# Substitutions in a minibinder against muconolactone delta-isomerase

The binder covers a largely helical surface of muconolactone delta-isomerase from Actinoplanes, where nonpolar side chains and accessible backbone groups lie among charged residues.

Target sequence: MYFHVTAALADPASMRTVDAAGPSWRELQDERVIINAWRRADGQAFYLIVEAGDDGEAQRSMSRLPWVLDGRVTLSMVAVDPI

Starting minibinder, 94 residues: SNNFAAKAGMKDSEYLEVIEDHAKSALKSGKEEDIETFYRILKHESEAIAEIVKKSPKLKKKFYKNLTSIFEEMRKNGNDVSKLEKLLEEIMSQ

Co-folded model of the target and the binder:
């Protein structure tokens, strides 16, 4: 299954940045868990396409990113189909 | 708490292992920035962790042992772990 994931800055006024270049990000890309990714043009969010067996697996995969667990972002996800 | 474990459908033991894995990654890196990131993870997740360890003495003992072992290794590498140790004790005492 595929999930559209929004990782939005939890505090839009925050000067903290989210770094997509860490080793966990590269592992998720190499494993084809992160299929595609976009930084929103205002810098306030990432949009991801994530492959997982279910919603729980997608959440577990995202928990490997430090900035997910340290409160930098709020995650939301919705299942999507390719067209 | 942000109830991340509930959204992920993790067992309590699996969730605590994710926390431990982030600690291991910070230890392996050895960078102060990564240890500070782990401190922020532990702080952000502290209420969820406290709820688990209150209801499961077995998981409490295992998690405490695993994290204090990791913190000891960090200290041997020359890192200051006093904030991490204080926060862990606060979590365990809830």
């Amino acid at each position: 299954m595929y999930f559209h994931v929004t990782a939005a800055l939890a505090d839009p006024a925050s000067m903290r940045t989210v770094d997509a270049a860490g080793p966990s990000w590269r592992e998720l890309q190499d494993e084809r868990v992160i299929i595609n990714a976009w930084r929103r043009a205002d810098g306030q969010a990432f949009y991801l396409i994530v492959e997982a067996g279910d919603d729980g697996e997608a959440q577990r995969s995202m928990s490997r990113l430090p900035w997910v667990l340290d409160g930098r972002v709020t995650l939301s996800m919705v299942a999507v189909d390719p067209i | 708490s942000n109830n991340f474990a509930a959204k992920a459908g993790m067992k309590d033991s699996e969730y605590l292992e994710v926390i431990e894995d982030h600690a291991k990654s910070a230890l392996k890196s050895g960078k102060e920035e990564d240890i500070e990131t782990f401190y922020r993870i532990l702080k952000h997740e502290s209420e969820a962790i406290a709820e688990i360890v209150k209801k499961s003495p077995k998981l409490k003992k295992k998690f405490y042992k695993n994290l204090t072992s990791i913190f000891e290794e960090m200290r041997k590498n020359g890192n200051d772990v006093s904030k991490l140790e204080k926060l862990l004790e606060e979590i365990m005492s809830q």

All structures and effects on binding here are computed from a model's assessment of the interface, not measured. Each mutant is made from, and compared with, the current lead, meaning the best binder design so far.

## K to L at position 7 and I to F at position 19

Binder K7, in a loop, grazes target D55, G56 and Q59, while I19 in helix 1 just reaches target L69. The mutant is predicted to bind far more weakly. It has no reliable placement on the target, and the effects of the two substitutions cannot be separated.

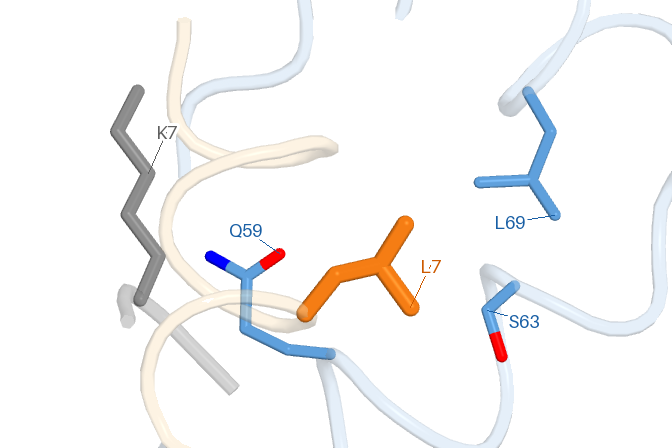
K to L at position 7, overlaid on the earlier pose, with the old side chain gray, the new one orange and target Q59, S63 and L69 blue. Here and below, any dashes link polar atoms that lie close in one sampled model; the description keeps to bonds found in a majority of the models.

## V to L at position 18

In binder helix 1, V18 makes only glancing contact with target S63 and L69. Leucine is predicted to strengthen binding, and this mutant becomes the current lead. L18 rests properly against both residues, probably because its extra length closes a gap, although binder F4 loses contact with target Q59.

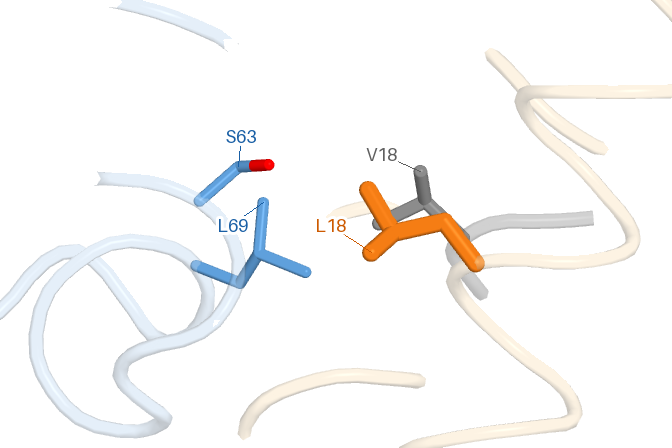
V to L at position 18, with target S63 and L69.

## I to L at position 41

Binder I41, in helix 2, sits against target P66, L69 and D70. The calculation strongly disfavors leucine here, and no dependable complex emerges. Since the two side chains are isomers, the position of the branch seems to matter.

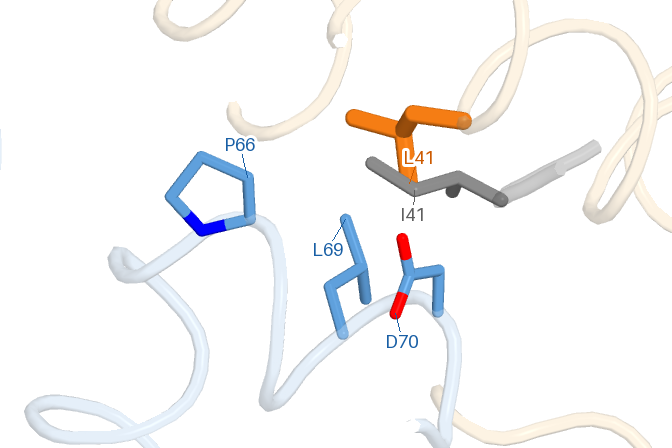
I to L at position 41, with target P66, L69 and D70.

## M to Q at position 10

The binder's loop residue M10 lies against target R60. Glutamine is predicted to destabilize the complex greatly. The binder's placement becomes uncertain, perhaps because a polar amide is a poor partner for the hydrocarbon stretch of the arginine.

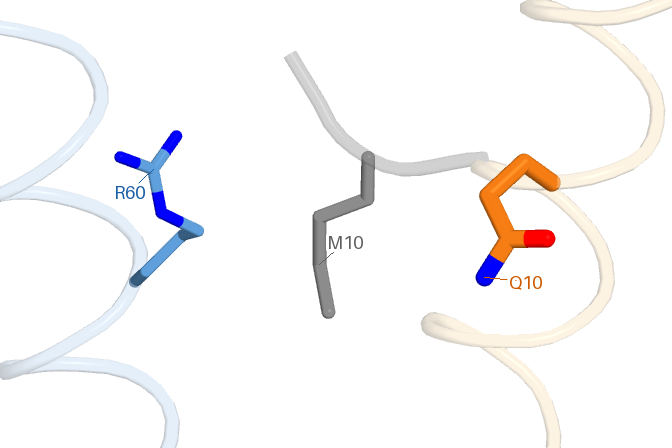
M to Q at position 10, overlaid on the earlier pose beside target R60.

## I to V at position 41

This substitution trims a carbon from binder I41, which meets target P66, L69 and D70. Much weaker binding is predicted. V41 keeps P66 and L69 but loses D70, and the binder shifts: its L18 reaches target R64, its T37 reaches target P66, and its F4 leaves target L69. Isoleucine's full reach may be needed to hold the original arrangement.

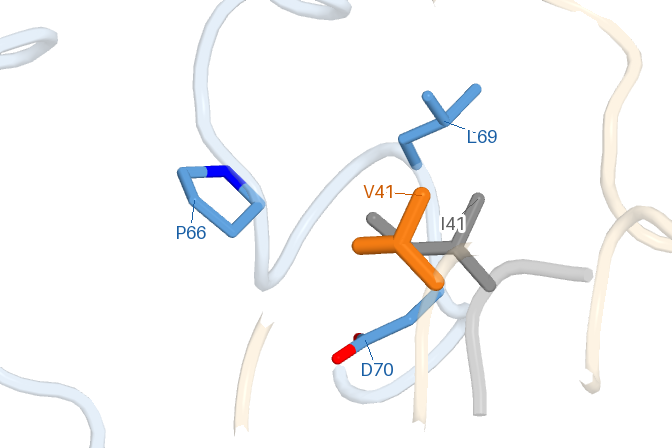
I to V at position 41, with target P66, L69 and D70.

## A to G at position 8

The backbone of binder loop residue A8 hydrogen bonds to target R60. Glycine is predicted to be neutral and is not kept. G8 loses that bond and only brushes target Q59, while binder L18 gains contact with target R64 and binder F4 loses target L69. These changes may roughly cancel.

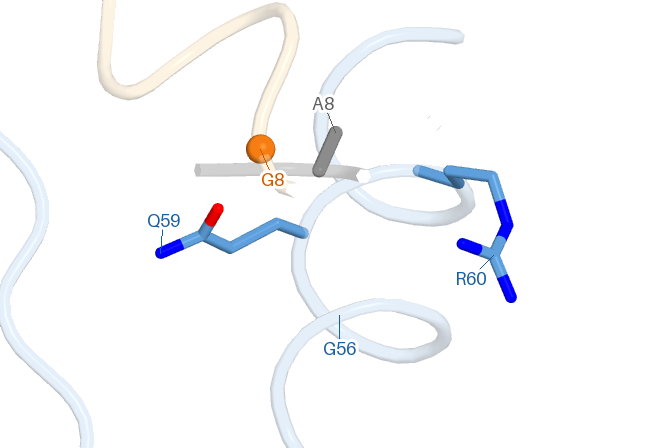
A to G at position 8, with target G56, Q59 and R60.

## I to R at position 41

Arginine replaces binder I41 against target P66, L69 and D70. The substitution is predicted to be highly deleterious. No trustworthy binding arrangement is found; a long, charged side chain probably fits the proline and leucine poorly, even with an aspartate nearby.

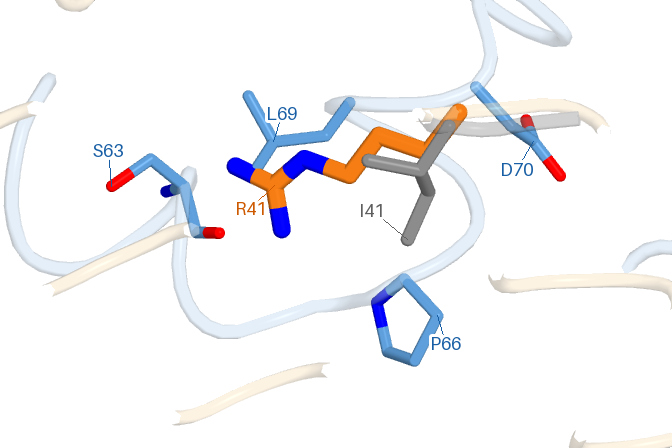
I to R at position 41, overlaid on the earlier pose with target S63, P66, L69 and D70.

## E to Q at position 45

E45, in binder helix 2, lightly touches target L69. Glutamine is favored by the calculation and joins L18 in the current lead. Q45 hydrogen bonds to the backbone of L69, while binder H44 gives up its own bond to that backbone. A likely reason is that an amide can donate a hydrogen bond to a backbone carbonyl, which a charged carboxylate cannot.

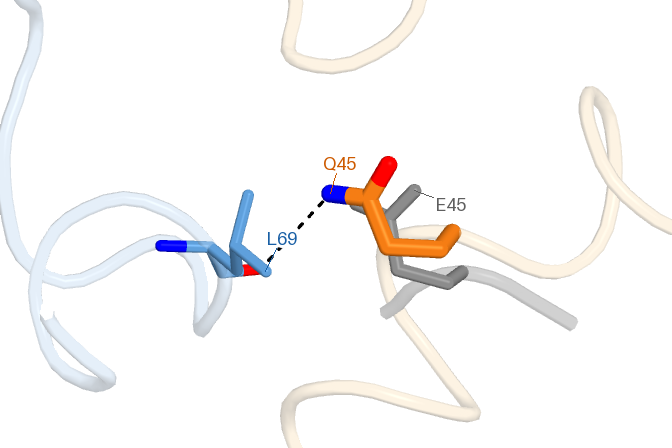
E to Q at position 45, with target L69.

## F to Y at position 4

In the current lead, loop residue F4 nestles against target Q59, L75 and M77. The tyrosine mutant is predicted to bind about equally well, and F4 stays. Y4 has no persistent target contact, so the contacts do not explain the unchanged outcome.

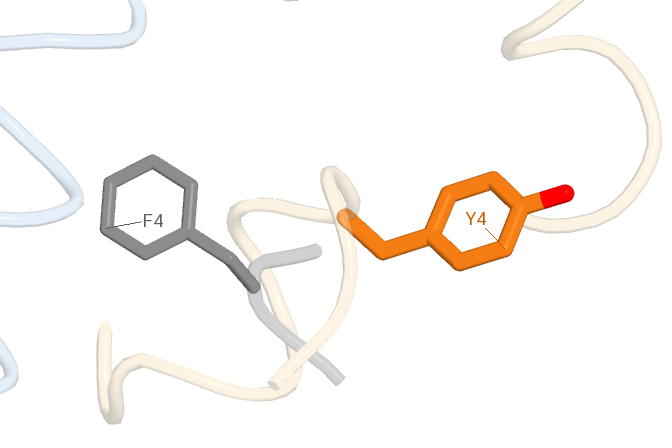
F to Y at position 4, with the old binder overlaid on the new pose and no target residue near enough to draw.

## A to I at position 8 and I to K at position 41

Binder A8 now only skims target Q59, while binder I41 lies on target P66, L69 and D70. Together the substitutions are predicted to weaken binding severely. The mutant cannot be placed with confidence. Lysine is the likelier cause, given the other results at position 41, but neither substitution is tested alone.

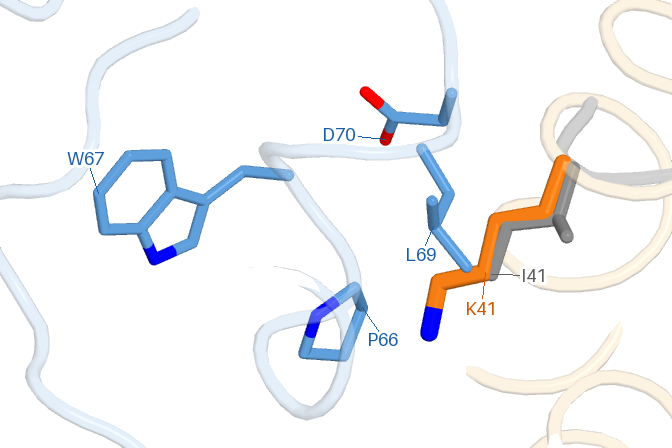
I to K at position 41, overlaid on the earlier pose with target P66, W67, L69 and D70.

## A to V at position 6 and H to N at position 44

Binder loop residue A6 contacts target L69. In helix 2, H44 rests on target D70 and G71 and hydrogen bonds to the D70 backbone. The pair is predicted to be neutral and is not carried forward. V6 makes no lasting contact, N44 touches D70 and bonds to the L69 backbone, and binder A8 settles against target Q59. The gains plausibly offset the losses.

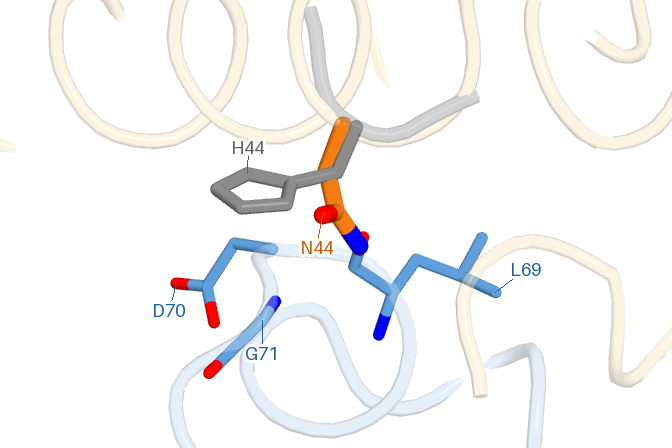
H to N at position 44, with target L69, D70 and G71.

## N to T at position 3 and M to F at position 10

In the binder's N-terminal loop, N3 has no consistent target contact and M10 leans on target R60. This mutant is predicted to bind more tightly, so both substitutions enter the current lead. T3 grazes target L75, F10 covers target S63 as well as R60, and the backbone of binder G9 gains a hydrogen bond to target Q59. The ring's broad face may suit this surface, although its contribution cannot be separated from that of T3.

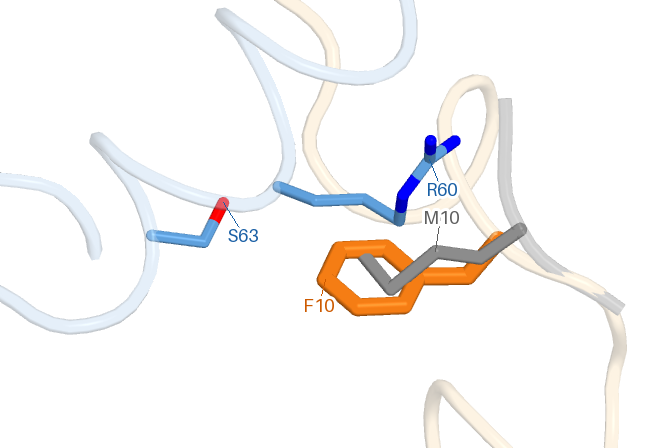
M to F at position 10, with target R60 and S63.

## A to P at position 5 and R to E at position 40

Binder loop residue A5 just reaches target Q59, and R40 in helix 2 lies against target R16 despite their shared positive charge. The calculation disfavors the pair. P5 has no stable contact, E40 only brushes target R16 and D70, and binder G9 loses its bond to target Q59. Reversing the charge yields no salt bridge, and proline may distort the loop; either substitution could be responsible.

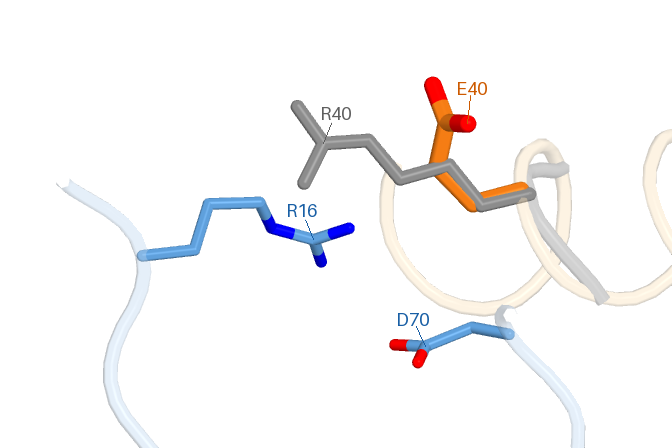
R to E at position 40, with target R16 and D70.

## A to G at position 5 and F to W at position 10

Binder A5 skims target Q59, and binder F10 covers target R60 and S63. The mutant is predicted to bind much more weakly. G5 makes no regular contact, W10 retains R60 and S63, and the bond from binder G9 to target Q59 disappears. A bulkier ring, a more flexible backbone or both may unsettle the loop.

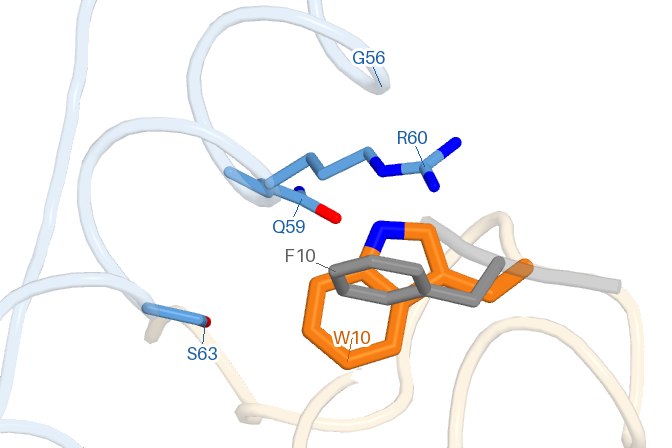
F to W at position 10, with target G56, Q59, R60 and S63.

## T to F at position 3 and R to Q at position 40

Binder T3 lightly touches target L75, and binder R40 adjoins the like-charged target R16. Predicted binding is essentially unchanged, and the current lead stands. F3 finds no steady partner, while Q40 rests on target D70. Relief of charge repulsion may be balanced by the lost contact with R16.

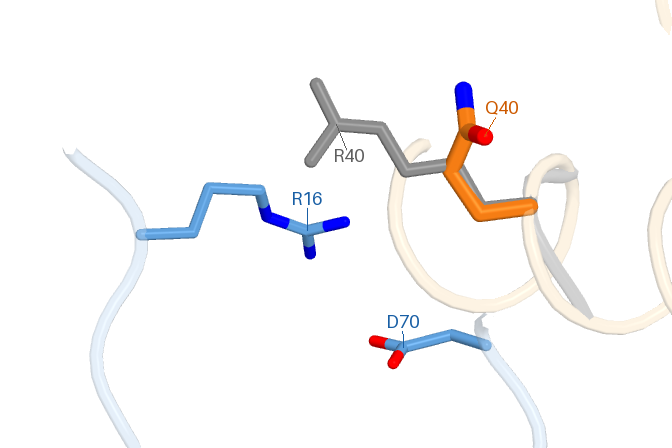
R to Q at position 40, with target R16 and D70.

## I to M at position 41

Methionine takes the place of binder I41 on target P66, L69 and D70. It is predicted to weaken binding, though less than the other replacements here. M41 reaches the same residues, so the contacts alone do not explain the loss. Its flexible chain may adapt to the site but cost more to hold still.

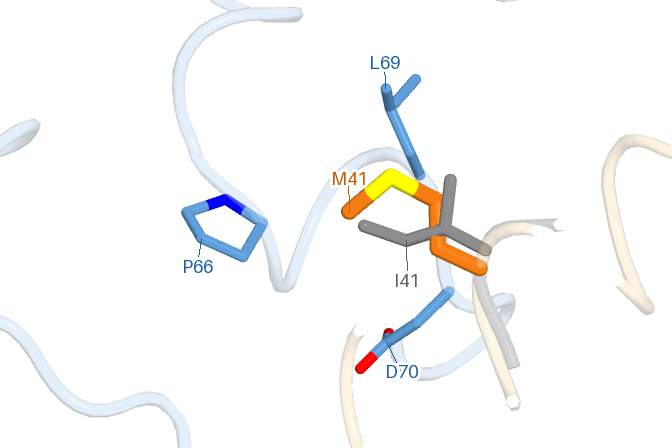
I to M at position 41, with target P66, L69 and D70.

## H to D at position 22

From binder helix 1, H22 hydrogen bonds to the backbone of target S63 and lies against target R64, P66 and L69. Aspartate is predicted to be strongly deleterious. No reliable complex results, possibly because a short carboxylate replaces neither the ring's surface nor its hydrogen bond donor.

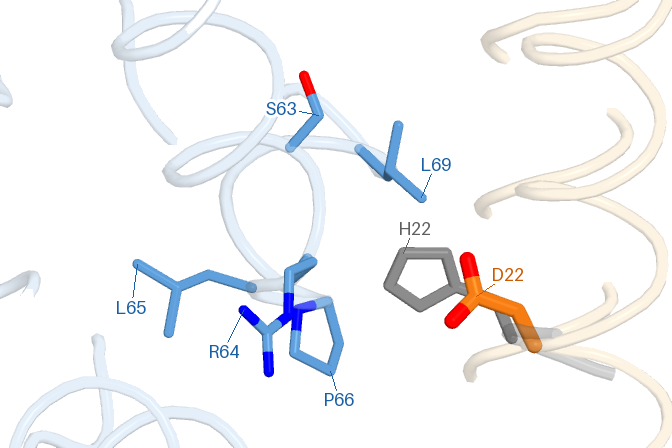
H to D at position 22, with target S63, R64, L65, P66 and L69.

## Q to F at position 45

Binder Q45 hydrogen bonds to the backbone of target L69. Phenylalanine is predicted to destabilize the complex severely, leaving the binder's position unresolved. The ring cannot make that bond and may be too bulky for the space.

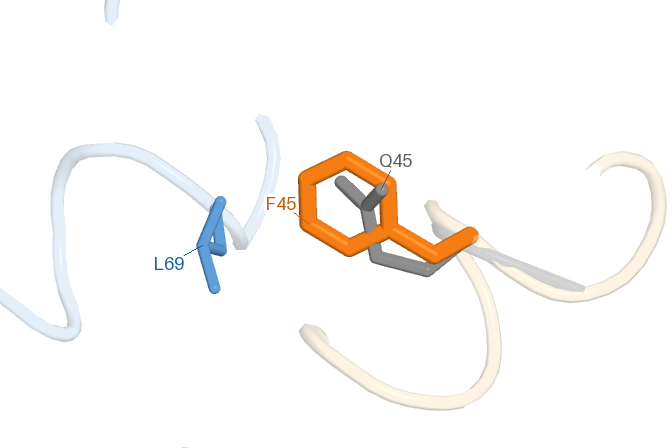
Q to F at position 45, overlaid on the earlier pose beside target L69.

## G to V at position 9

Binder loop residue G9 hydrogen bonds through its backbone to target Q59 and R60. The calculation neither favors nor disfavors valine, so glycine stays. V9 lies against target G56, Q59 and R60 but keeps only the bond to R60, and binder R40 comes off target R16. The added packing may simply compensate for these losses.

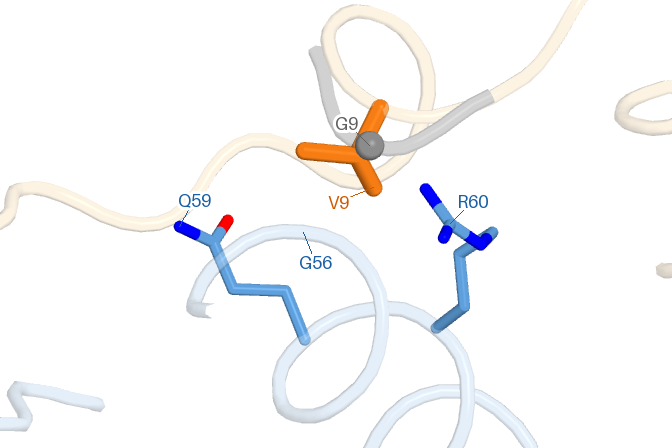
G to V at position 9, with target G56, Q59 and R60.

## The resulting design

The best design overall carries N to T at position 3, M to F at position 10, V to L at position 18 and E to Q at position 45. It is predicted to bind far more tightly than the starting design, with a confidently modelled interface.

Final sequence: SNTFAAKAGFKDSEYLELIEDHAKSALKSGKEEDIETFYRILKHQSEAIAEIVKKSPKLKKKFYKNLTSIFEEMRKNGNDVSKLEKLLEEIMSQ

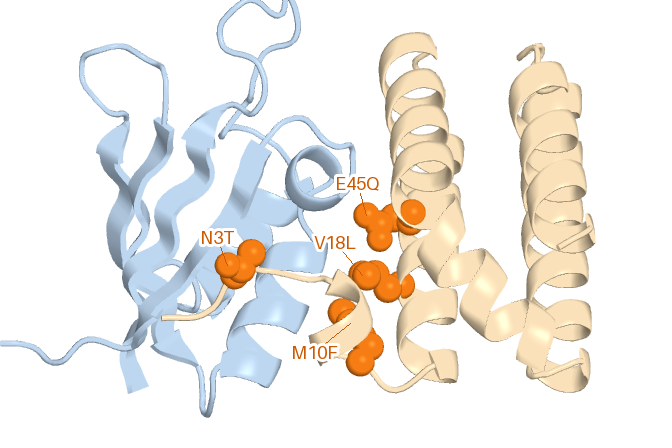
The whole complex, with the target pale blue, the binder pale orange and side chains that differ from the start as orange spheres.

## What this target wants from a binder

The predictions favor closely fitted side chains around target S63, P66 and L69. On the binder, this means leucine at position 18, histidine over aspartate at 22, and isoleucine at 41, where even similar nonpolar residues do worse. At binder position 45, they favor a neutral amide that can bond to the target backbone.

In the modelled complex, the binder's N-terminal loop extends the interface. Its N2 and F4 pair backbone to backbone with target strand residues M77 and L75, and its G9 bonds to target Q59 and R60. Binder position 10 appears to need a nonpolar side chain against R60, with phenylalanine favored alongside T3.

The binder tolerates some substitutions at positions 3, 4, 6, 8, 9, 40 and 44. The predictions argue against replacing its I41, and against glutamine at 10, aspartate at 22 or phenylalanine at 45. They also disfavor P5 with E40, and G5 with W10, though only as tested pairs.